Antibody variants against chicken TBC1D23

The target was TBC1 domain family member 23 (TBC1D23) from Gallus gallus, possibly a single domain of it, and the binder was an antibody Fv. All structures were predicted, and every effect on binding was a computed judgment of the modelled interface, not a measurement.

Target sequence: QLPADLRAKVWKIALNVVGKGDSLASWDGCLDLPEQSIIHKDCQELIDRLSVPEDEKSVLLLDIESVITFYCKSRNVKYSSCLGWIHLLRPLVHLRLPRSDLYNCFYAIMNKYIPRDCFLKGRPFHLFRLLLQYHEPELCSFLDTKKMTPDSYALNWLGSLFSYYCSTEVTQAIWDGYLQQA

Starting design: VH: EVQLVQSGAEVKKPGESLKISCKGSGYSFTSYWIGWVRQMPGKGLEWMGMIHPDAEMEYYSPSFQGQVTISADKSITTAYLQWSSLKASDTAMYYCARLDYGEYGWFDPWGQGTLVTVSS VL: DIVMTQTPLSSPVTLGQPASISCRSSQSLVQREGNTYLSWLQQRPGQPPRLLIYKISNRFSGVPDRFSGSGAGTDFTLKISRVEAEDVGVYYCMQATHLPLTFGGGTKVEIK

Computed backbone of the complex, before any changes:
């Protein structure tokens, strides 16, 4: 288990973001997407759960909302709450990174580790269920008795790099190991 | 030793395509931006744009947006500058340079330059 | 776009005398986290540019101590305390705080 300062340095190296600089320097600073109110609401909910002073929350809220907004503008992607991006950002926000590092880490995770084809009923989710059944048959059987399809539970998990179902501490421990598997 | 080695001088006619290269060695190619800088005969330096080979993040100066294409092939540690249709006004020296955008904000090292001459 | 204005355009100097080059930006070059990414480049005749000074005042490795940089915000200066024959060339300021990256127009240092 890494201290927060050490974890931030290790993750930046593993994600190859140390030399990337401030990508948001090209951004016009406008929070004007059609879906902006949804982005703001999701960011506010994340911030409300943090144990930080209220004056720090307002700066952090702006940083996170800016990261999501710029990513959507630069990648021409429409934001939706079900994409799980808040869950990807949560472990990063706890590192207390400057906004430029936050964006570059988020970008690296999205580009390198998140499957681009997260279909609800795609073939990768059926393969995931087969692997789960092999390794965790009791959990797989329990999910079947609850009528949960692989695409319903795997989408949130894979789309959030295992963050969705885990506390921040557990997620960070998983990412400590996973990101170093380069 | 960190080096950027550019492809040789080019003599072209208007309307022809061209792709010039910049090969990096002696450092982790995917850890830094590569920028392209134009210097017209007897003139100063103009930043054209840059690429980060890790994920191929690209930025162009507004003056060059749509005029050139910047790309990289990280498997051979090479960055490229490309025109689909050259103009006589493209006659210039073209430099690549490694940019430390995250910590120092500097260009070092510079390539030796590629002279492109476009005339009928 | 950030305009970088250099003065003078040409600086003829007697060997051993000082030279001073000014660079002024159209906006502050202090970025969000407090760094100022202002650098100075030297281009000798027939050669590519080379880095002299970064982040206003830091000499790059191998640069003689007769070169010094100073300034803040929008006003920056490169000084050569005693000009030598090898210092002939064109000097550029450059900013990397804002995109697009921009260069000054250049100052030609020559021996008179």
């Amino acid at each position: 288990q890494l201290p927060a300062d050490l974890r931030a340095k290790v993750w930046k190296i593993a994600l190859n973001v140390v030399g990337k600089g401030d990508s948001l320097a090209s951004w016009d600073g406008c929070l004007d997407l059609p879906e902006q109110s949804i982005i703001h609401k999701d960011c506010q909910e994340l911030i409300d759960r943090l144990s930080v002073p209220e004056d720090e929350k307002s700066v952090l809220l702006l940083d996170i909302e800016s990261v999501i907004t710029f990513y959507c503008k630069s990648r021409n992607v429409k934001y939706s709450s079900c994409l799980g991006w808040i869950h990807l950002l949560r472990p990063l926000v706890h590192l207390r990174l400057p906004r430029s590092d936050l964006y570059n880490c988020f970008y690296a995770i999205m580009n390198k580790y998140i499957p681009r084809d997260c279909f609800l009923k795609g073939r990768p989710f059926h393969l995931f269920r087969l692997l789960l059944q092999y390794h965790e048959p009791e959990l797989c059987s329990f999910l079947d008795t609850k009528k949960m399809t692989p695409d319903s539970y795997a989408l949130n998990w894979l789309g959030s790099l295992f963050s969705y179902y885990c506390s921040t501490e557990v997620t960070q421990a998983i990412w400590d190991g996973y990101l170093q598997q380069a | 030793e960190v080096q950027l080695v550019q492809s040789g001088a080019e003599v072209k006619k208007p309307g022809e395509s061209l792709k010039i290269s910049c090969k990096g060695s002696g450092y982790s190619f995917t850890s830094y931006w590569i920028g392209w800088v134009r210097q017209m005969p007897g003139k100063g330096l103009e930043w054209m744009g840059m690429i980060h080979p890790d994920a191929e993040m690209e930025y162009y100066s507004p003056s060059f947006q749509g005029q050139v294409t910047i790309s990289a092939d990280k498997s051979i540690t090479t960055a490229y500058l490309q025109w689909s249709s050259l103009k006589a006004s493209d006659t210039a020296m073209y430099y690549c340079a490694r940019l430390d955008y995250g910590e120092y904000g500097w260009f070092d090292p510079w390539g030796q330059g590629t002279l492109v001459t476009v005339s009928s | 776009d950030i305009v970088m204005t250099q003065t003078p355009l040409s600086s003829p100097v007697t060997l051993g005398q000082p030279a001073s080059i000014s660079c002024r930006s159209s906006q502050s070059l202090v970025q969000r986290e407090g760094n100022t990414y202002l650098s100075w480049l030297q281009q000798r005749p027939g050669q590519p540019p080379r880095l002299l000074i970064y982040k206003i005042s830091n000499r790059f490795s191998g640069v003689p101590d007769r070169f010094s940089g100073s300034g803040a915000g929008t006003d920056f200066t490169l000084k050569i305390s005693r000009v030598e024959a090898e210092d002939v060339g064109v000097y550029y300021c450059m900013q990397a705080t804002h995109l697009p990256l921009t260069f000054g127009g250049g100052t030609k240092v020559e021996i008179k």

The site was a target loop running from N16 to D22, together with P98 and nearby helical residues including S23, A25, S26, D63, R99, Y107 and K112. Binder residues are marked heavy or light, and are numbered sequentially along each chain. Each candidate was made from, and compared with, the best design so far, called the parent.

Candidate 1. Two swaps were made in CDR-H3, Y to R at heavy position 101 and G to Y at heavy position 102. Heavy Y101 had rested against target K20, G21 and D22, while heavy G102 shared a backbone hydrogen bond with target G19. Predicted affinity decreased sharply, and the parent was kept. No reliable binding pose emerged. A positive charge beside target K20 or bulk in place of glycine could have been responsible, but the two were not separated.

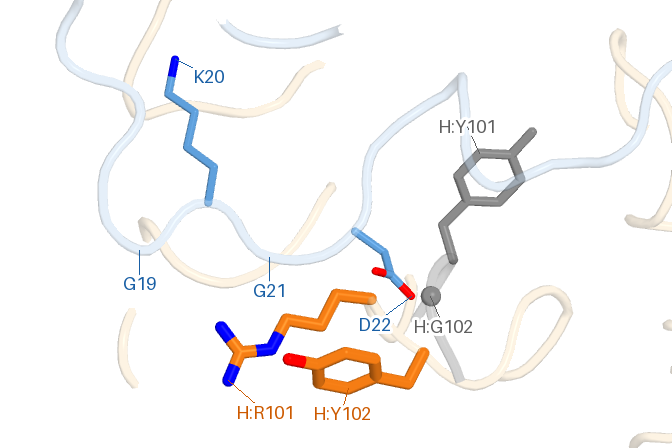
Heavy Y101R and G102Y with target G19, K20, G21 and D22, the parent overlaid on the new pose, with old side chains gray, new ones orange and target residues blue. These views use one predicted model apiece and draw its polar contacts as dashes; a bond that most other predictions lack is treated as absent in the text.

Candidate 2. The swaps were H to Y at heavy position 52, Q to H at light position 31 and L to F at light position 99. Heavy H52 had lain against target K20, light Q31 had no consistent partner, and light L99 touched target A25 and S26. The modelled interaction got stronger, and this became the parent. Heavy Y52 still met target K20 and added a hydrogen bond to the target N16 backbone. Light H31 packed against and hydrogen-bonded to target D22, and light F99 covered the same residues as the leucine, though heavy Y59 lost contact with target S26. New hydrogen bonds at both ends of the target loop plausibly helped, but no swap could be credited alone.

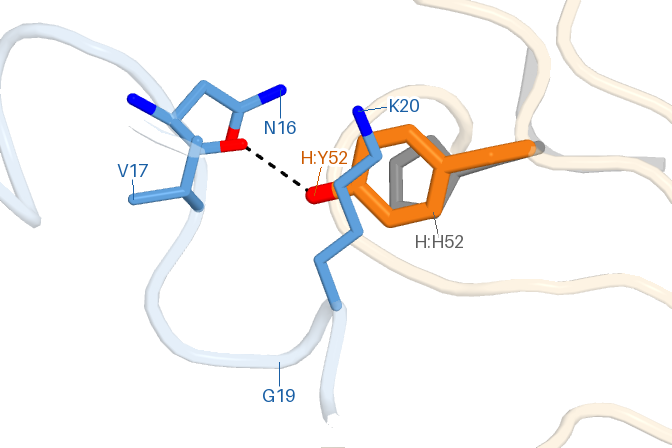
Heavy H52Y with target N16, V17, G19 and K20.

Candidate 3. W to Y at heavy position 33 was paired with Y to H at heavy position 52. Both old rings had pressed on target K20, with heavy W33 hydrogen-bonding to its backbone and heavy Y52 to that of target N16. The pair was computed to be strongly unfavorable and was dropped. The antibody could not be placed with confidence. The smaller rings may have been unable to enclose the lysine while reaching the loop backbone.

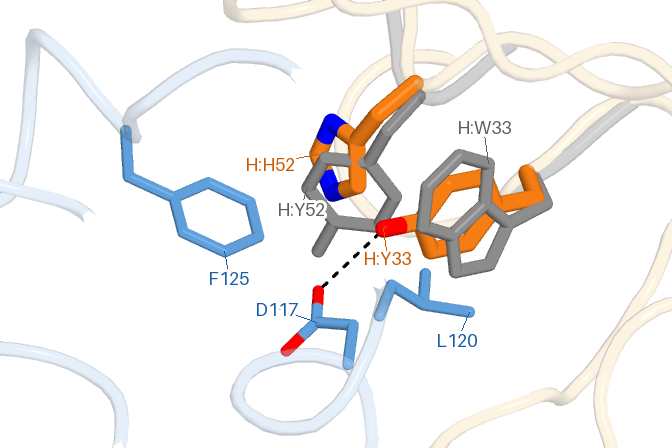
Heavy W33Y and Y52H with target D117, L120 and F125, the parent overlaid on the new pose.

Candidate 4. The only swap was Y to H at heavy position 101. In this parent, the tyrosine lay along target K20, G21 and D22 and made a backbone hydrogen bond with target G19. The modelled interaction got much weaker, so the parent stayed. Histidine was a poor substitute despite being aromatic, and without a dependable pose the contacts could not explain why.

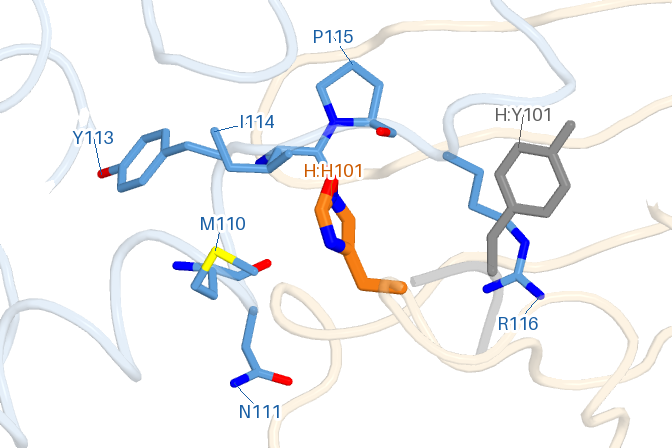
Heavy Y101H with target M110, N111 and Y113 to R116, the parent overlaid on the new pose.

Candidate 5. This combined Y to H at heavy position 52 with G to A at heavy position 102. The tyrosine had contacted target N16 and K20, and the glycine had bonded to the target G19 backbone. Predicted affinity fell steeply, and neither swap was kept. The pose was uncertain. Since the starting design had docked with heavy H52, suspicion fell on the alanine, whose methyl group might hinder a close backbone approach, but it was not tested alone.

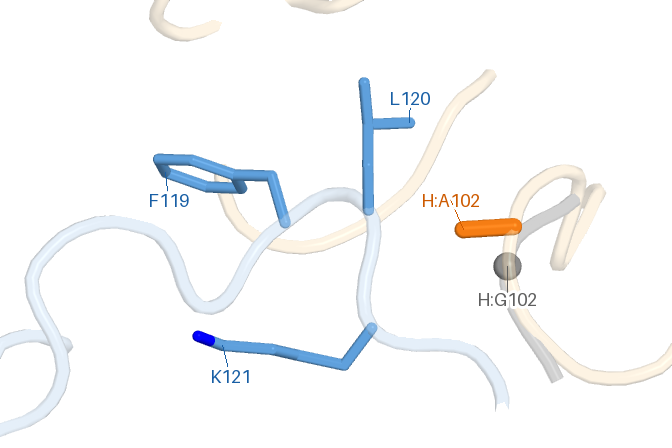
Heavy G102A with target F119, L120 and K121, the parent overlaid on the new pose.

Candidate 6. The swaps were W to S at heavy position 33 and Y to H at heavy position 52, replacing the rings that touched target K20 and bonded to the loop backbone. The change was computed to be highly unfavorable, and the parent stood. No trustworthy pose was found. Serine offers little of tryptophan's surface, so lost packing on the lysine was a likely contributor.

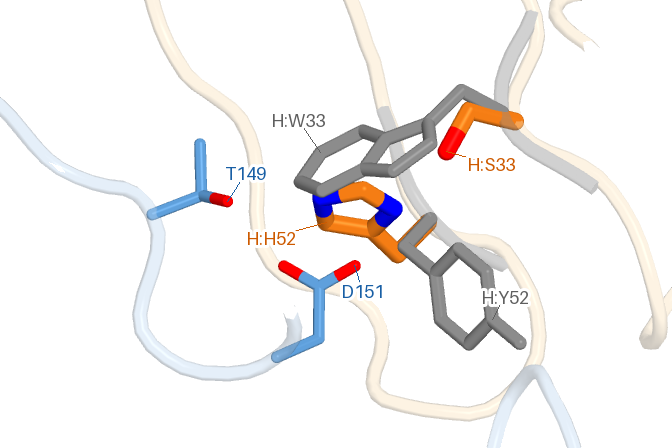
Heavy Y52H and W33S with target T149 and D151, the parent overlaid on the new pose.

Candidate 7. Y to Q at heavy position 59 replaced a tyrosine that leaned on target S23 and hydrogen-bonded to its backbone. Predicted affinity increased, and the swap was carried forward. Heavy Q59 retained the hydrogen bond without the packing. A slimmer, flexible polar side chain may have fitted more easily, although no new contact accounted for the gain.

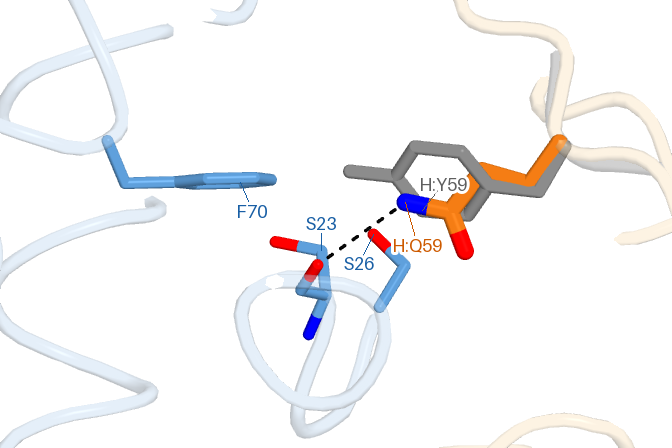
Heavy Y59Q with target S23, S26 and F70.

Candidate 8. W to L at heavy position 33 came with A to V at heavy position 55. The tryptophan had packed against and hydrogen-bonded to target K20, and the alanine touched target Y107. The modelled interaction became far weaker, and both swaps were discarded. The complex had no well-defined pose. Leucine cannot donate tryptophan's side-chain hydrogen bond, which may have mattered, though crowding by valine was also possible.

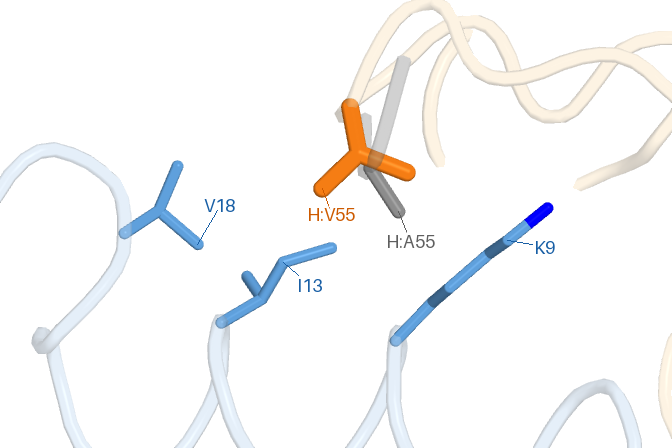
Heavy A55V with target K9, I13 and V18, the parent overlaid on the new pose.

Candidate 9. The swaps were A to E at heavy position 55 and T to Y at light position 97. The alanine had sat against target Y107, while the threonine only grazed target A25. Predicted affinity was essentially unchanged, and the parent was retained. Heavy E55 kept the contact with target Y107 and formed a salt bridge with target K20, and light Y97 brushed target G21, D22 and A25. Light E33 gained contacts with target R99 and S100, while heavy Y101 lost target D22. That loss, or the cost of stripping water from glutamate, may have offset the gains.

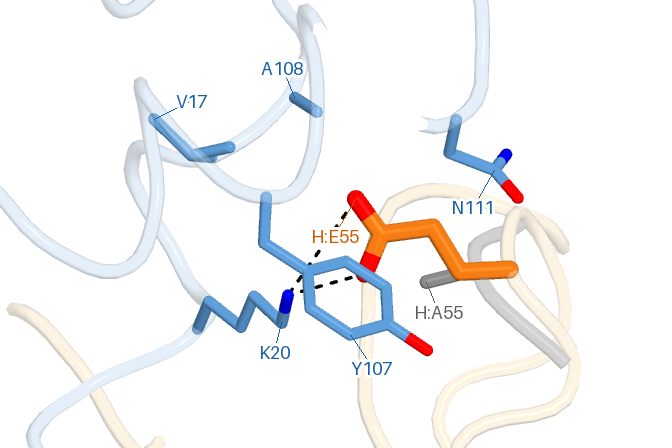
Heavy A55E with target V17, K20, Y107, A108 and N111.

Candidate 10. D to H at heavy position 54 was joined by Y to L at heavy position 101. The aspartate had hydrogen-bonded to target N16 and formed a salt bridge with target K112, and the tyrosine had contacted target G19 through D22. The pair was computed to be unfavorable and was not kept. Heavy H54 merely packed against target N16, and heavy L101 retained only the backbone bond to target G19. Heavy S31 gained loop contacts, but heavy A55 lost target Y107 and heavy M57 lost target K20. The missing salt bridge and reduced packing were both plausible causes.

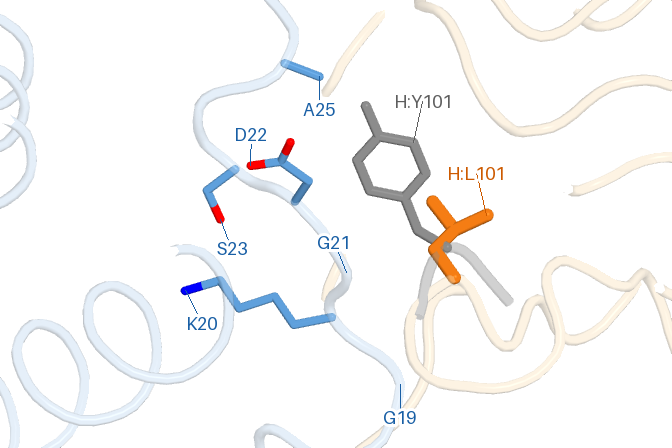
Heavy Y101L with target G19 to S23 and A25.

Candidate 11. The swaps were A to D at heavy position 55 and M to D at heavy position 57. Both old residues had touched target Y107, and the methionine also met target K20. The modelled interaction got slightly stronger, making this the parent. Each aspartate formed a salt bridge with target K20 while staying against target Y107. However, heavy Y101 lost its backbone bond to target G19, and light R32 lost its salt bridge to target D63 and its packing on target R99. These losses may have absorbed much of the benefit of charge pairing.

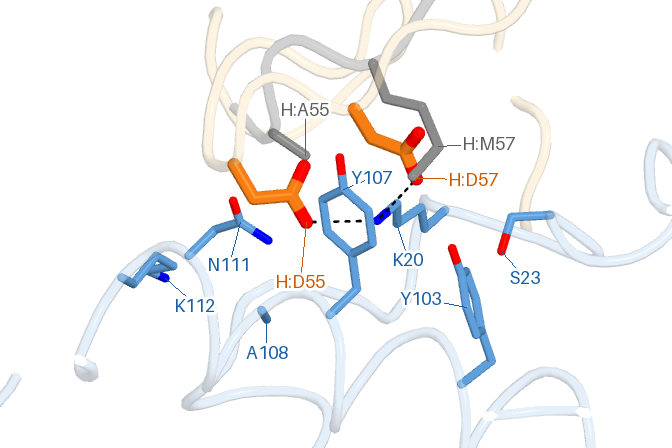
Heavy M57D and A55D with target K20, S23, Y103, Y107, A108, N111 and K112.

Candidate 12. Y to T at heavy position 101 removed the ring lying over target K20, G21 and D22. The swap was computed to be about neutral, so the tyrosine stayed. Heavy T101 hydrogen-bonded to the target K20 backbone, and heavy E56 gained a salt bridge with target R116. Hydrogen bonds from heavy D54, heavy G102 and light H31 to the target loop disappeared. Gains and losses apparently balanced, suggesting that a ring was not essential here.

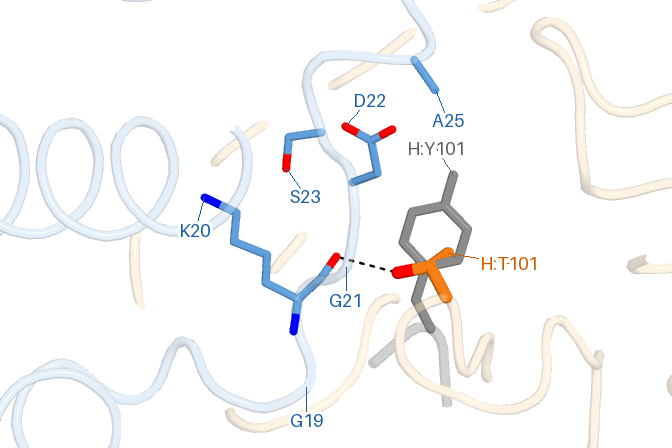
Heavy Y101T with target G19 to S23 and A25.

Candidate 13. S to N at heavy position 31 accompanied D to W at heavy position 55. The serine had hydrogen-bonded to target N16, and the aspartate had paired with target K20 and touched target Y107. Predicted affinity decreased, leaving the parent in place. Heavy N31 preserved the hydrogen bond, and heavy W55 spread across target V17, K20, N104, Y107 and A108. Heavy Y52 and light R32 also gained contacts, but heavy D57 lost target Y107 and heavy Q59 lost target S23. The broader packing probably did not repay the lost aspartate salt bridge and the disturbed neighbors.

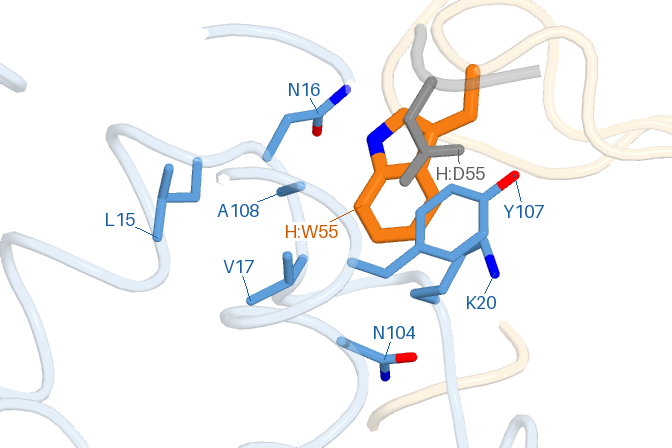
Heavy D55W with target L15, N16, V17, K20, N104, Y107 and A108.

Candidate 14. D to V at heavy position 57 replaced an aspartate that touched target K20 and Y107 and formed a salt bridge with the lysine. The modelled interaction got stronger, and the swap was kept. Heavy V57 contacted only target Y107. Heavy Y101 regained its backbone bond to target G19, light R32 again paired with target D63, and heavy E103 reached target V18, while heavy Q59 lost target S23 and heavy Y101 lost target D22. With heavy D54 and D55 nearby, another acid may have crowded like charges, whereas valine likely suited the target's aromatic ring.

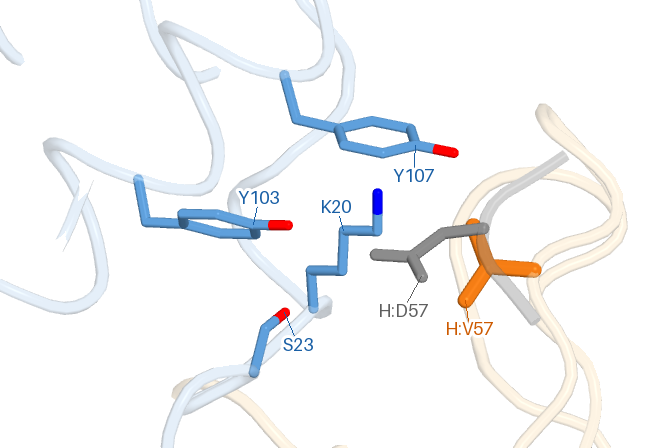
Heavy D57V with target K20, S23, Y103 and Y107.

Candidate 14 was the best overall, with a confidently modelled interface and much higher predicted affinity than the start. It carried heavy Y52, D55, V57 and Q59, and light H31 and F99.

Final design: VH: EVQLVQSGAEVKKPGESLKISCKGSGYSFTSYWIGWVRQMPGKGLEWMGMIYPDDEVEQYSPSFQGQVTISADKSITTAYLQWSSLKASDTAMYYCARLDYGEYGWFDPWGQGTLVTVSS VL: DIVMTQTPLSSPVTLGQPASISCRSSQSLVHREGNTYLSWLQQRPGQPPRLLIYKISNRFSGVPDRFSGSGAGTDFTLKISRVEAEDVGVYYCMQATHFPLTFGGGTKVEIK

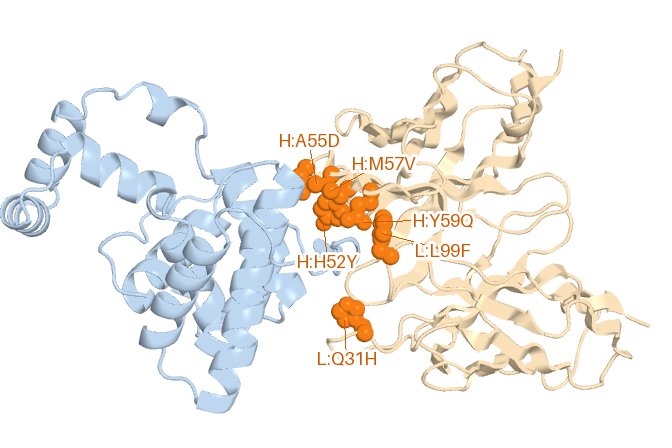
The whole final complex, with the target pale blue, the binder pale orange and side chains that differ from the start as orange spheres.

The predictions favored a binder that surrounded target K20 and hydrogen-bonded to the backbone of its loop. Heavy W33 and Y52 supplied large rings with hydrogen-bond donors, and heavy Y101 and G102 met the target G19 backbone. Short acids at heavy 54 and 55 paired with target K112 and K20, respectively. Hydrophobic valine was preferred to aspartate at heavy 57, beside target Y107, and glutamine to tyrosine at heavy 59. Polar light H31 at target D22 and hydrophobic light F99 at target A25 and S26 were favored as a set with heavy Y52.

The predictions argued against histidine at heavy 101, although threonine was tolerated. They also disfavored candidates with smaller residues at heavy 33 or 52, a side chain at heavy 102, histidine at heavy 54 or tryptophan at heavy 55, though each was tested only alongside another swap. Extra salt bridges or wider contact did not by themselves ensure higher predicted affinity.